Mutational analysis of a nanobody designed against the LeuA allosteric domain

The starting design was a 126-residue nanobody that sat with all three of its CDR loops against the allosteric (dimerisation) domain of 2-isopropylmalate synthase, LeuA, from a Tissierellia bacterium. All structures and effects on binding described here came from a structure prediction model, and none was measured in the laboratory. Residues are numbered sequentially along each chain rather than by an antibody scheme.

Target sequence: MSIDTVKRDYESMERDIERLDSIMSCKFVVDGDEVKEIHIVSNGTRPPKQISRDVQSVLIATYESYIDHKIISIAELPGGELSKRTSRLKIERISYEERGKKTSVEVALADESKIYESSTTGINTNRNVERMLVKTVLENVEKSLGIQDRFILEEVKTVDLSSSNGVVIVVLVYITEEQEKRLCGSSLIEGDYRRAVVKATLDALNRIIIR

Starting nanobody: EVQLQASGGGLVQAGGSLRLSCAASGRSLSFDPMAWFRQAPGKEREFVTAIWGPRNYTSYTDSVKGRFTISRDNAKNTVYLEMNSLKPEDTAVYYCATNVTYRDGSPDDPSAYDYWGQGTQVTVSS

The site comprised two strand regions of the target, the loop around G191 and D192, and helical residues including N126, Y193 and R194. In the binder's CDR1, F31 lay against the helical residues and D32 formed a salt bridge with target R194. CDR2 covered the surface around target D160 and I189, while CDR3 ran alongside the strand containing target I94. Each trial mutated the best design so far, termed the parent.

Trial 1 introduced R27V/S28Y/P33H into CDR1. R27 had rested on target Y96 and hydrogen-bonded to its backbone, S28 had grazed target E98, and P33 had lain against target D192. Relative to the parent, the variant was predicted to be a far poorer binder. It had no reliable pose. Loss of the arginine's hydrogen bond, added bulk or removal of the rigid proline could each have contributed.

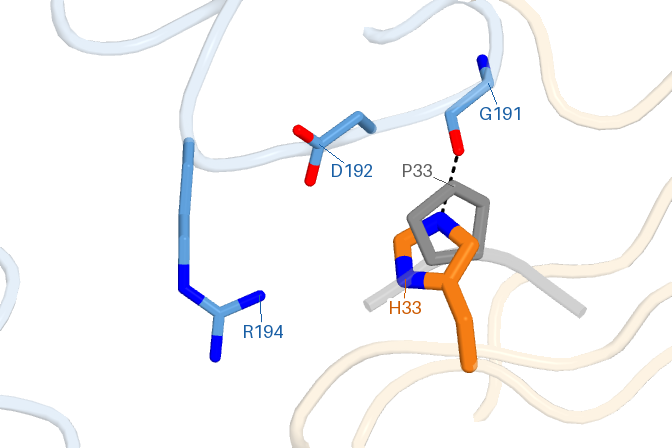
Binder mutation P33H beside target G191, D192 and R194, with the old side chain in gray, the new one in orange and target residues in blue. Each close-up shows one of several predicted models, with close polar atoms joined by dashes; the description keeps to bonds found in a majority of the models.

Trial 2 made Y57L in CDR2, where the tyrosine had hydrogen-bonded to target D160 and covered it along with S164, N165, G166 and I189. The mutation weakened predicted binding. Leucine reached only target N165 and I189, suggesting that this partly polar patch suited a broad side chain able to donate a hydrogen bond to the aspartate.

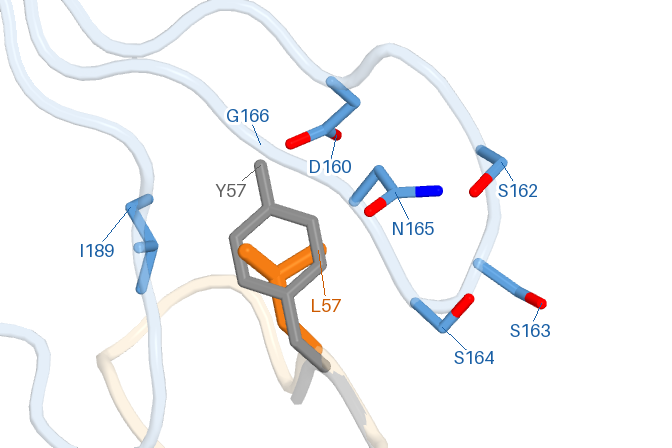
Binder mutation Y57L with target D160, S164, N165, G166 and I189.

Trial 3 made D104Y in CDR3, replacing an aspartate that had only brushed target I91. In silico, affinity declined sharply relative to the parent. The variant could not be placed with confidence, a result the marginal original contact did not explain. The aspartate may have helped shape the loop, or complemented a target surface rich in arginines.

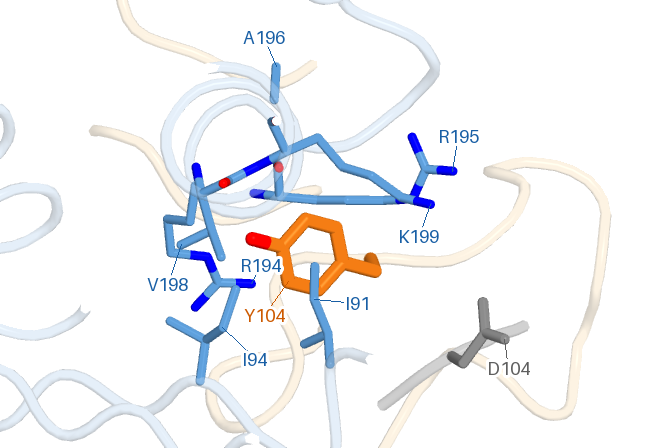
Binder mutation D104Y, laid onto the parent's pose, near target I91, I94, R194 and R195.

Trial 4 made Y102N. This CDR3 tyrosine had nestled among target I91, I94, D192 and R195, with a hydrogen bond to R195 and a backbone pairing with I94. The predicted consequence was greatly weakened binding. No dependable pose emerged, probably because a short, polar asparagine could not fill a pocket lined partly by isoleucines.

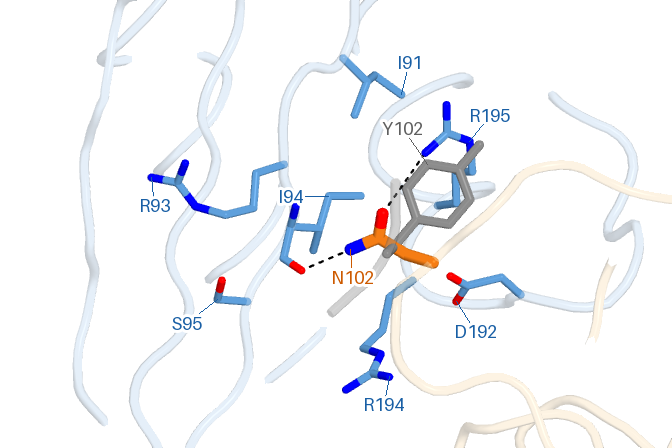
Binder mutation Y102N among target I91, I94, D192 and R195.

Trial 5 combined S28A/Y57N/V100L. S28 had lain at the edge of target E98, Y57 had covered the target's D160 patch, and the backbone of V100 had hydrogen-bonded to target R194. These mutations left the modelled hold on the target much looser. The binder's placement was uncertain. Shrinking position 57 was a plausible cause, given Y57L, but the other mutations could not be excluded.

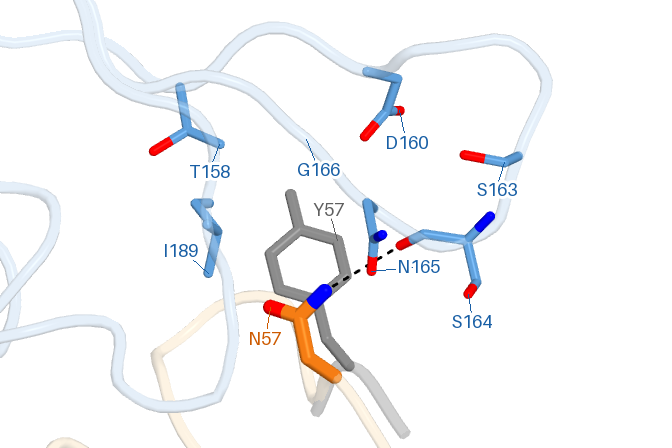
Binder mutation Y57N with target D160, S164, N165 and I189.

Trial 6 combined G53D/T58L/Y102I. G53 had skimmed target Y193, T58 had paired with target S163 through the backbone, and Y102 had filled the pocket beside target I94. The mutations made the nanobody a much poorer predicted binder than the parent. Again there was no settled pose. A branched isoleucine may have fitted the pocket badly, although replacing a glycine so near the target could also have caused crowding.

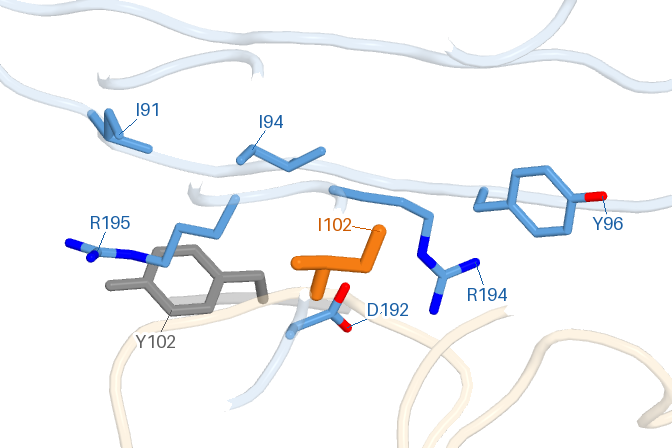
Binder mutation Y102I among target I91, I94, D192 and R195.

Trial 7 made S28T/F31W. S28 had scarcely reached target E98, while F31 had rested on target N126, V129, Y193 and R194. The pair strengthened predicted binding, and the variant became the parent. T28 now made proper contact with target E98. W31 kept the phenylalanine's partners, extended to target Y96, E130 and L133, and hydrogen-bonded to N126. The larger indole, with its NH donor, appeared well suited to this mixed surface, although neither mutation was tested alone.

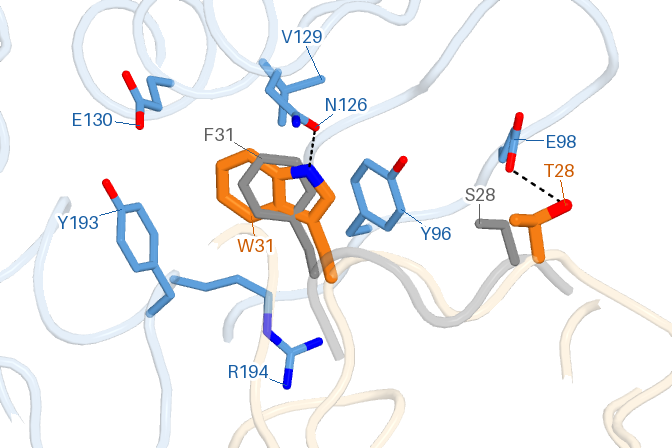
Binder mutations F31W and S28T with target Y96, E98, N126, V129, E130, Y193 and R194.

Trial 8 made P54G/Y102F. P54 had sat against target N126 and Y193, and Y102 had occupied its pocket with a hydrogen bond to target R195. Computed affinity declined relative to the parent. F102 retained the packing and backbone pairing but lacked the bond to R195, while the backbone of G54 bonded to target N126. Binder R55 exchanged target D160 for E130 as its salt-bridge partner, and W31 lost its bond to target N126. This rearrangement, perhaps allowed by the flexible glycine, may have mattered as much as the missing hydroxyl.

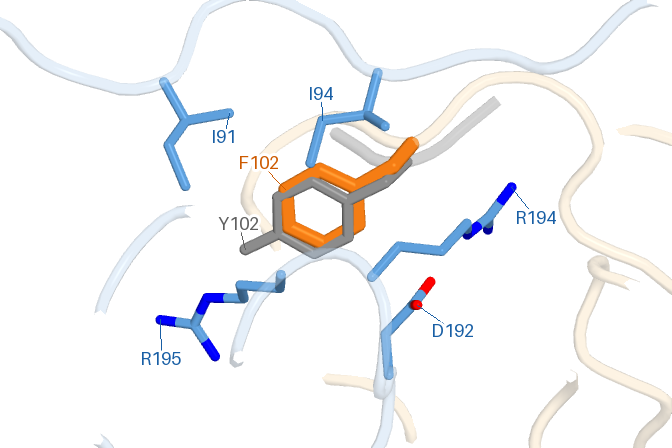
Binder mutation Y102F among target I91, I94, D192 and R195.

Trial 9 combined W52Y/G105R/P107S. W52 had contacted target G191 and D192, G105 had no stable partner, and P107 had rested on target G191. The result was a large predicted loss of binding. No trustworthy pose was found. Replacing both a glycine and a proline could have reshaped CDR3, but the individual effects were unresolved.

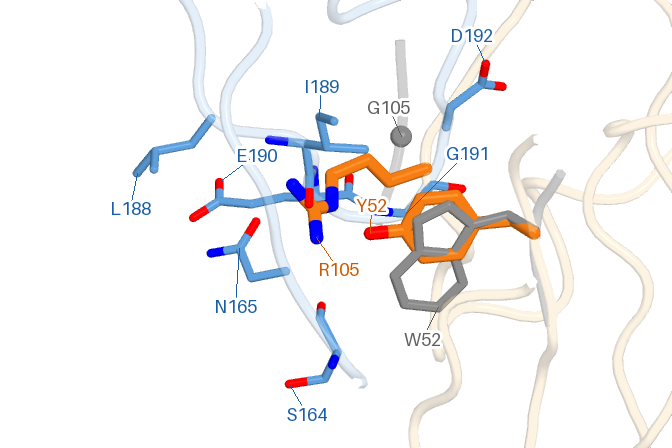
Binder mutations W52Y and G105R, laid onto the parent's pose, near target I189, E190, G191 and D192.

Trial 10 made T101S, removing a methyl group from a CDR3 residue that had leaned on target R93. The mutation left the predicted hold far looser than the parent's. The variant lacked a convincing pose, which so modest a contact did not fully explain. Threonine favors extended backbone conformations and may have steadied the neighboring pairing of binder Y102 with target I94.

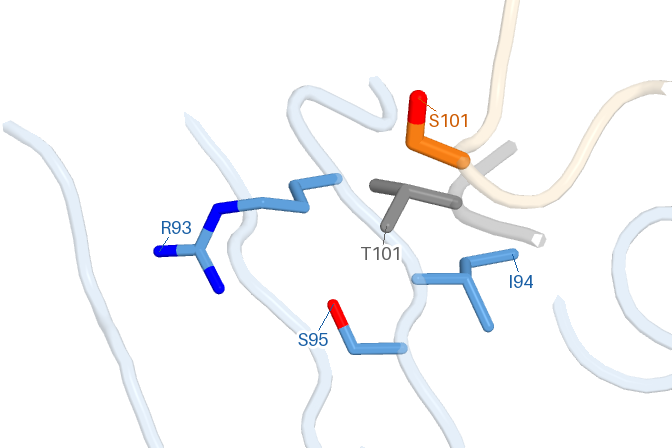
Binder mutation T101S beside target R93, I94 and S95.

Trial 11 combined R27K/Y102G/P107K. R27 had bonded to the backbone of target Y96 while lying near the like-charged target R194, Y102 had filled its pocket, and P107 had touched target G191. The variant was predicted to be a far poorer binder than the parent. Its position on the target was unresolved. Emptying the pocket was a likely contributor, in line with Y102N, though the lysines may have added to the loss.

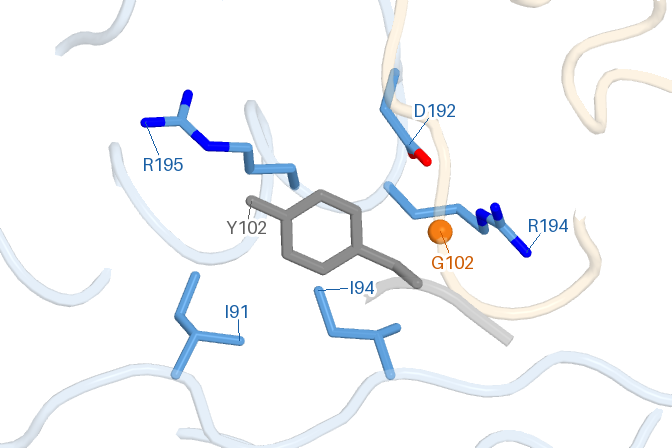
Binder mutation Y102G, laid onto the parent's pose, with target I91, I94, D192 and R195.

Trial 12 made D108Y at a CDR3 position with no persistent target contact. The mutation strengthened predicted binding and was carried forward. Y108 also stayed clear of the target, so contacts did not account for the gain. An indirect effect on loop conformation or charge was possible.

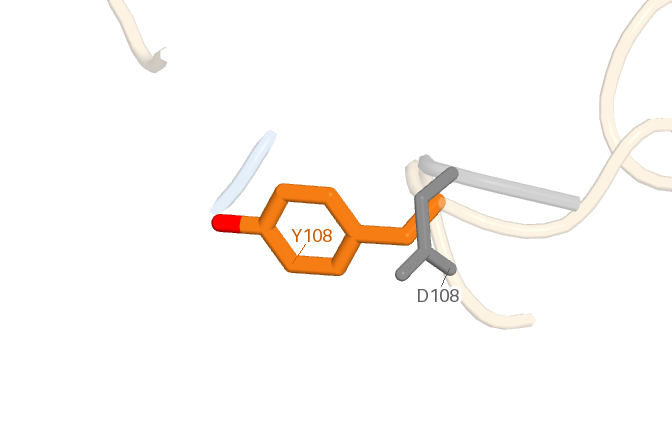
Binder mutation D108Y, with no target residue close enough to be drawn.

Trial 13 made R55G/Y102M. In this parent, R55 had formed a salt bridge with target E130, contacted T158 and hydrogen-bonded to Y193, while Y102 had kept its usual partners around target I94. In silico, affinity was on par with the parent, which was retained. G55 made no lasting contact, and CDR2 adjusted, with binder W52 gaining a backbone bond to target Y193. M102 preserved the packing and backbone pairing without the bond to target R195. A long, nonpolar side chain thus seemed able to replace the ring, at least alongside R55G.

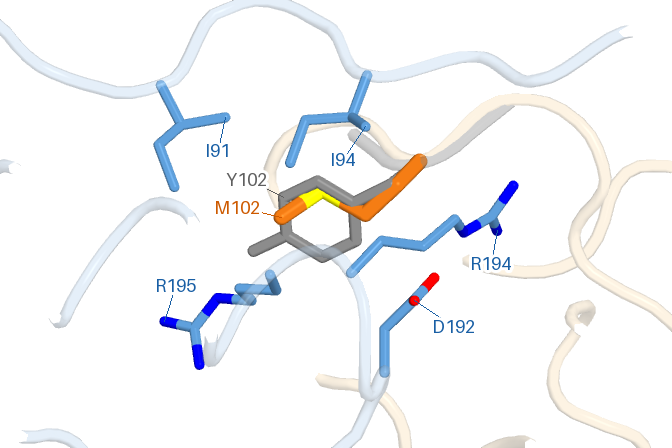
Binder mutation Y102M among target I91, I94, D192 and R195.

Trial 14 combined W52Y/Y57W/N99Q. W52 had touched target G191, Y57 had bonded to target D160 and covered the patch extending to I189, and the backbone of N99 had bonded to target R194. The predicted consequence was strengthened binding, and this variant became the parent. Y52 contacted target I189 as well as G191, and Q99 kept the backbone bond. W57 retained the bond to target D160 while lying against T158, I189 and Y193, and binder R55 gained a bond to the backbone of target T158. Tryptophan plausibly supplied the breadth and the donor that leucine had lacked, although the gain belonged to the set. The presence of W52Y here suggested that the CDR3 mutations had been the problem in trial 9.

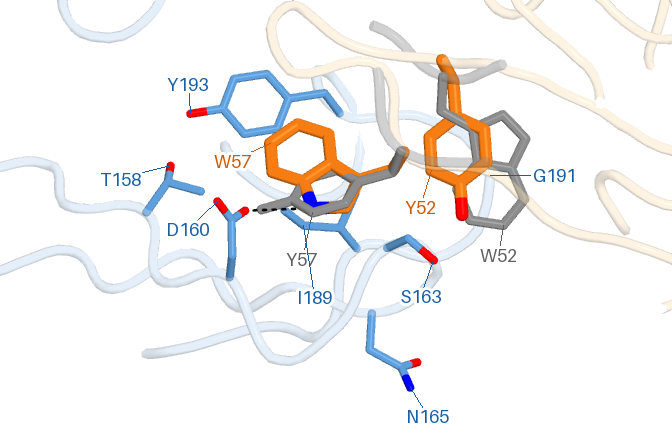
Binder mutations Y57W and W52Y with target T158, D160, I189, G191 and Y193.

Trial 15 made D32N/D104G. D32 had formed the salt bridge with target R194, and D104 had lightly touched target I91 and E92. The pair left the modelled hold much looser. The binder moved to a different pose, with N32 grazing target H39 and G104 pairing with the backbone of target I74, and binder R27 lost its bond to target Y96. Losing the salt bridge was a likely cause, but D104Y had already shown position 104 to be sensitive.

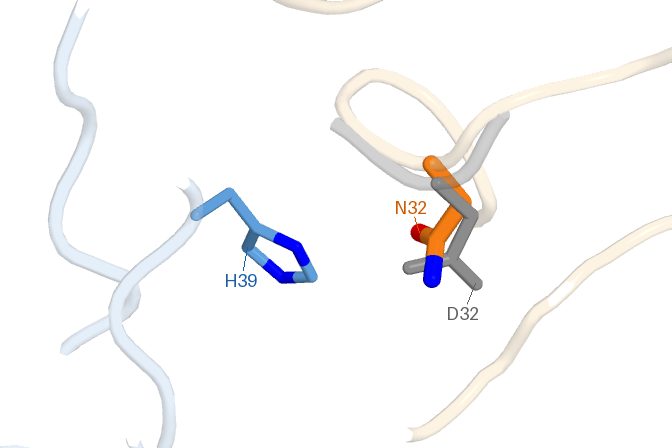
Binder mutation D32N near target H39, with the parent laid onto the variant's pose.

Trial 16 made S111D at a CDR3 position that had no regular contact with the target. The variant was predicted to be an equivalent binder, and the parent was kept. D111 likewise found no partner, consistent with a position outside the interface.

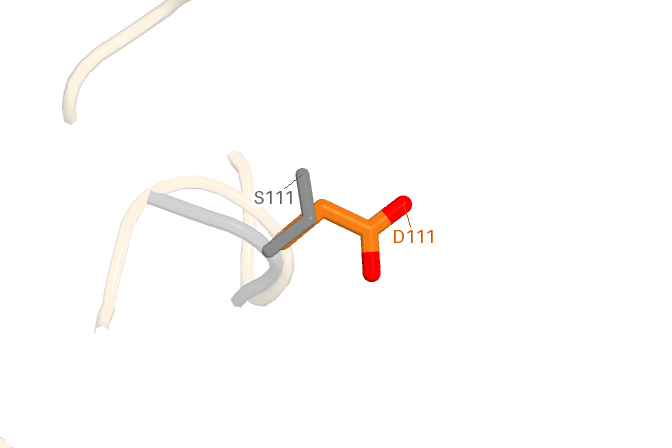
Binder mutation S111D, with no target residue near enough to be shown.

The best design was therefore that of trial 14, carrying S28T/F31W/W52Y/Y57W/N99Q/D108Y. It was predicted to bind far better than the starting design, with a confidently modelled interface in which binder S30 also hydrogen-bonded to target Y96 and E98.

Final nanobody: EVQLQASGGGLVQAGGSLRLSCAASGRTLSWDPMAWFRQAPGKEREFVTAIYGPRNWTSYTDSVKGRFTISRDNAKNTVYLEMNSLKPEDTAVYYCATQVTYRDGSPYDPSAYDYWGQGTQVTVSS

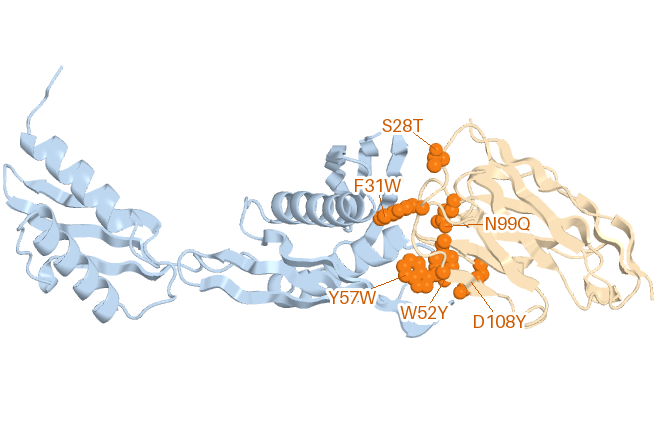
The final complex, with the target in pale blue, the binder in pale orange and side chains that differ from the start as orange spheres.

Overall, the predictions favored large side chains at binder positions 31, 57 and 102. At 31, the best design placed tryptophan across target V129, Y193 and R194, with a hydrogen bond to N126. Position 57 favored an aromatic donor, tyrosine or tryptophan, spanning target D160 and I189. Position 102 favored a long, mostly nonpolar side chain against target I91 and I94, with its backbone paired to I94. Tyrosine served there, as did methionine in one combination.

Around these anchors, the predictions favored keeping binder D32 opposite target R194, the backbone bonds from positions 99 and 100 to the same arginine, and both T101 and D104. Tyrosine at binder position 108 helped for reasons the contacts left open. The changes to avoid were smaller side chains at 57, short or polar ones at 102 and, less certainly, replacement of the binder's loop prolines and glycines, which was only ever tested alongside other mutations.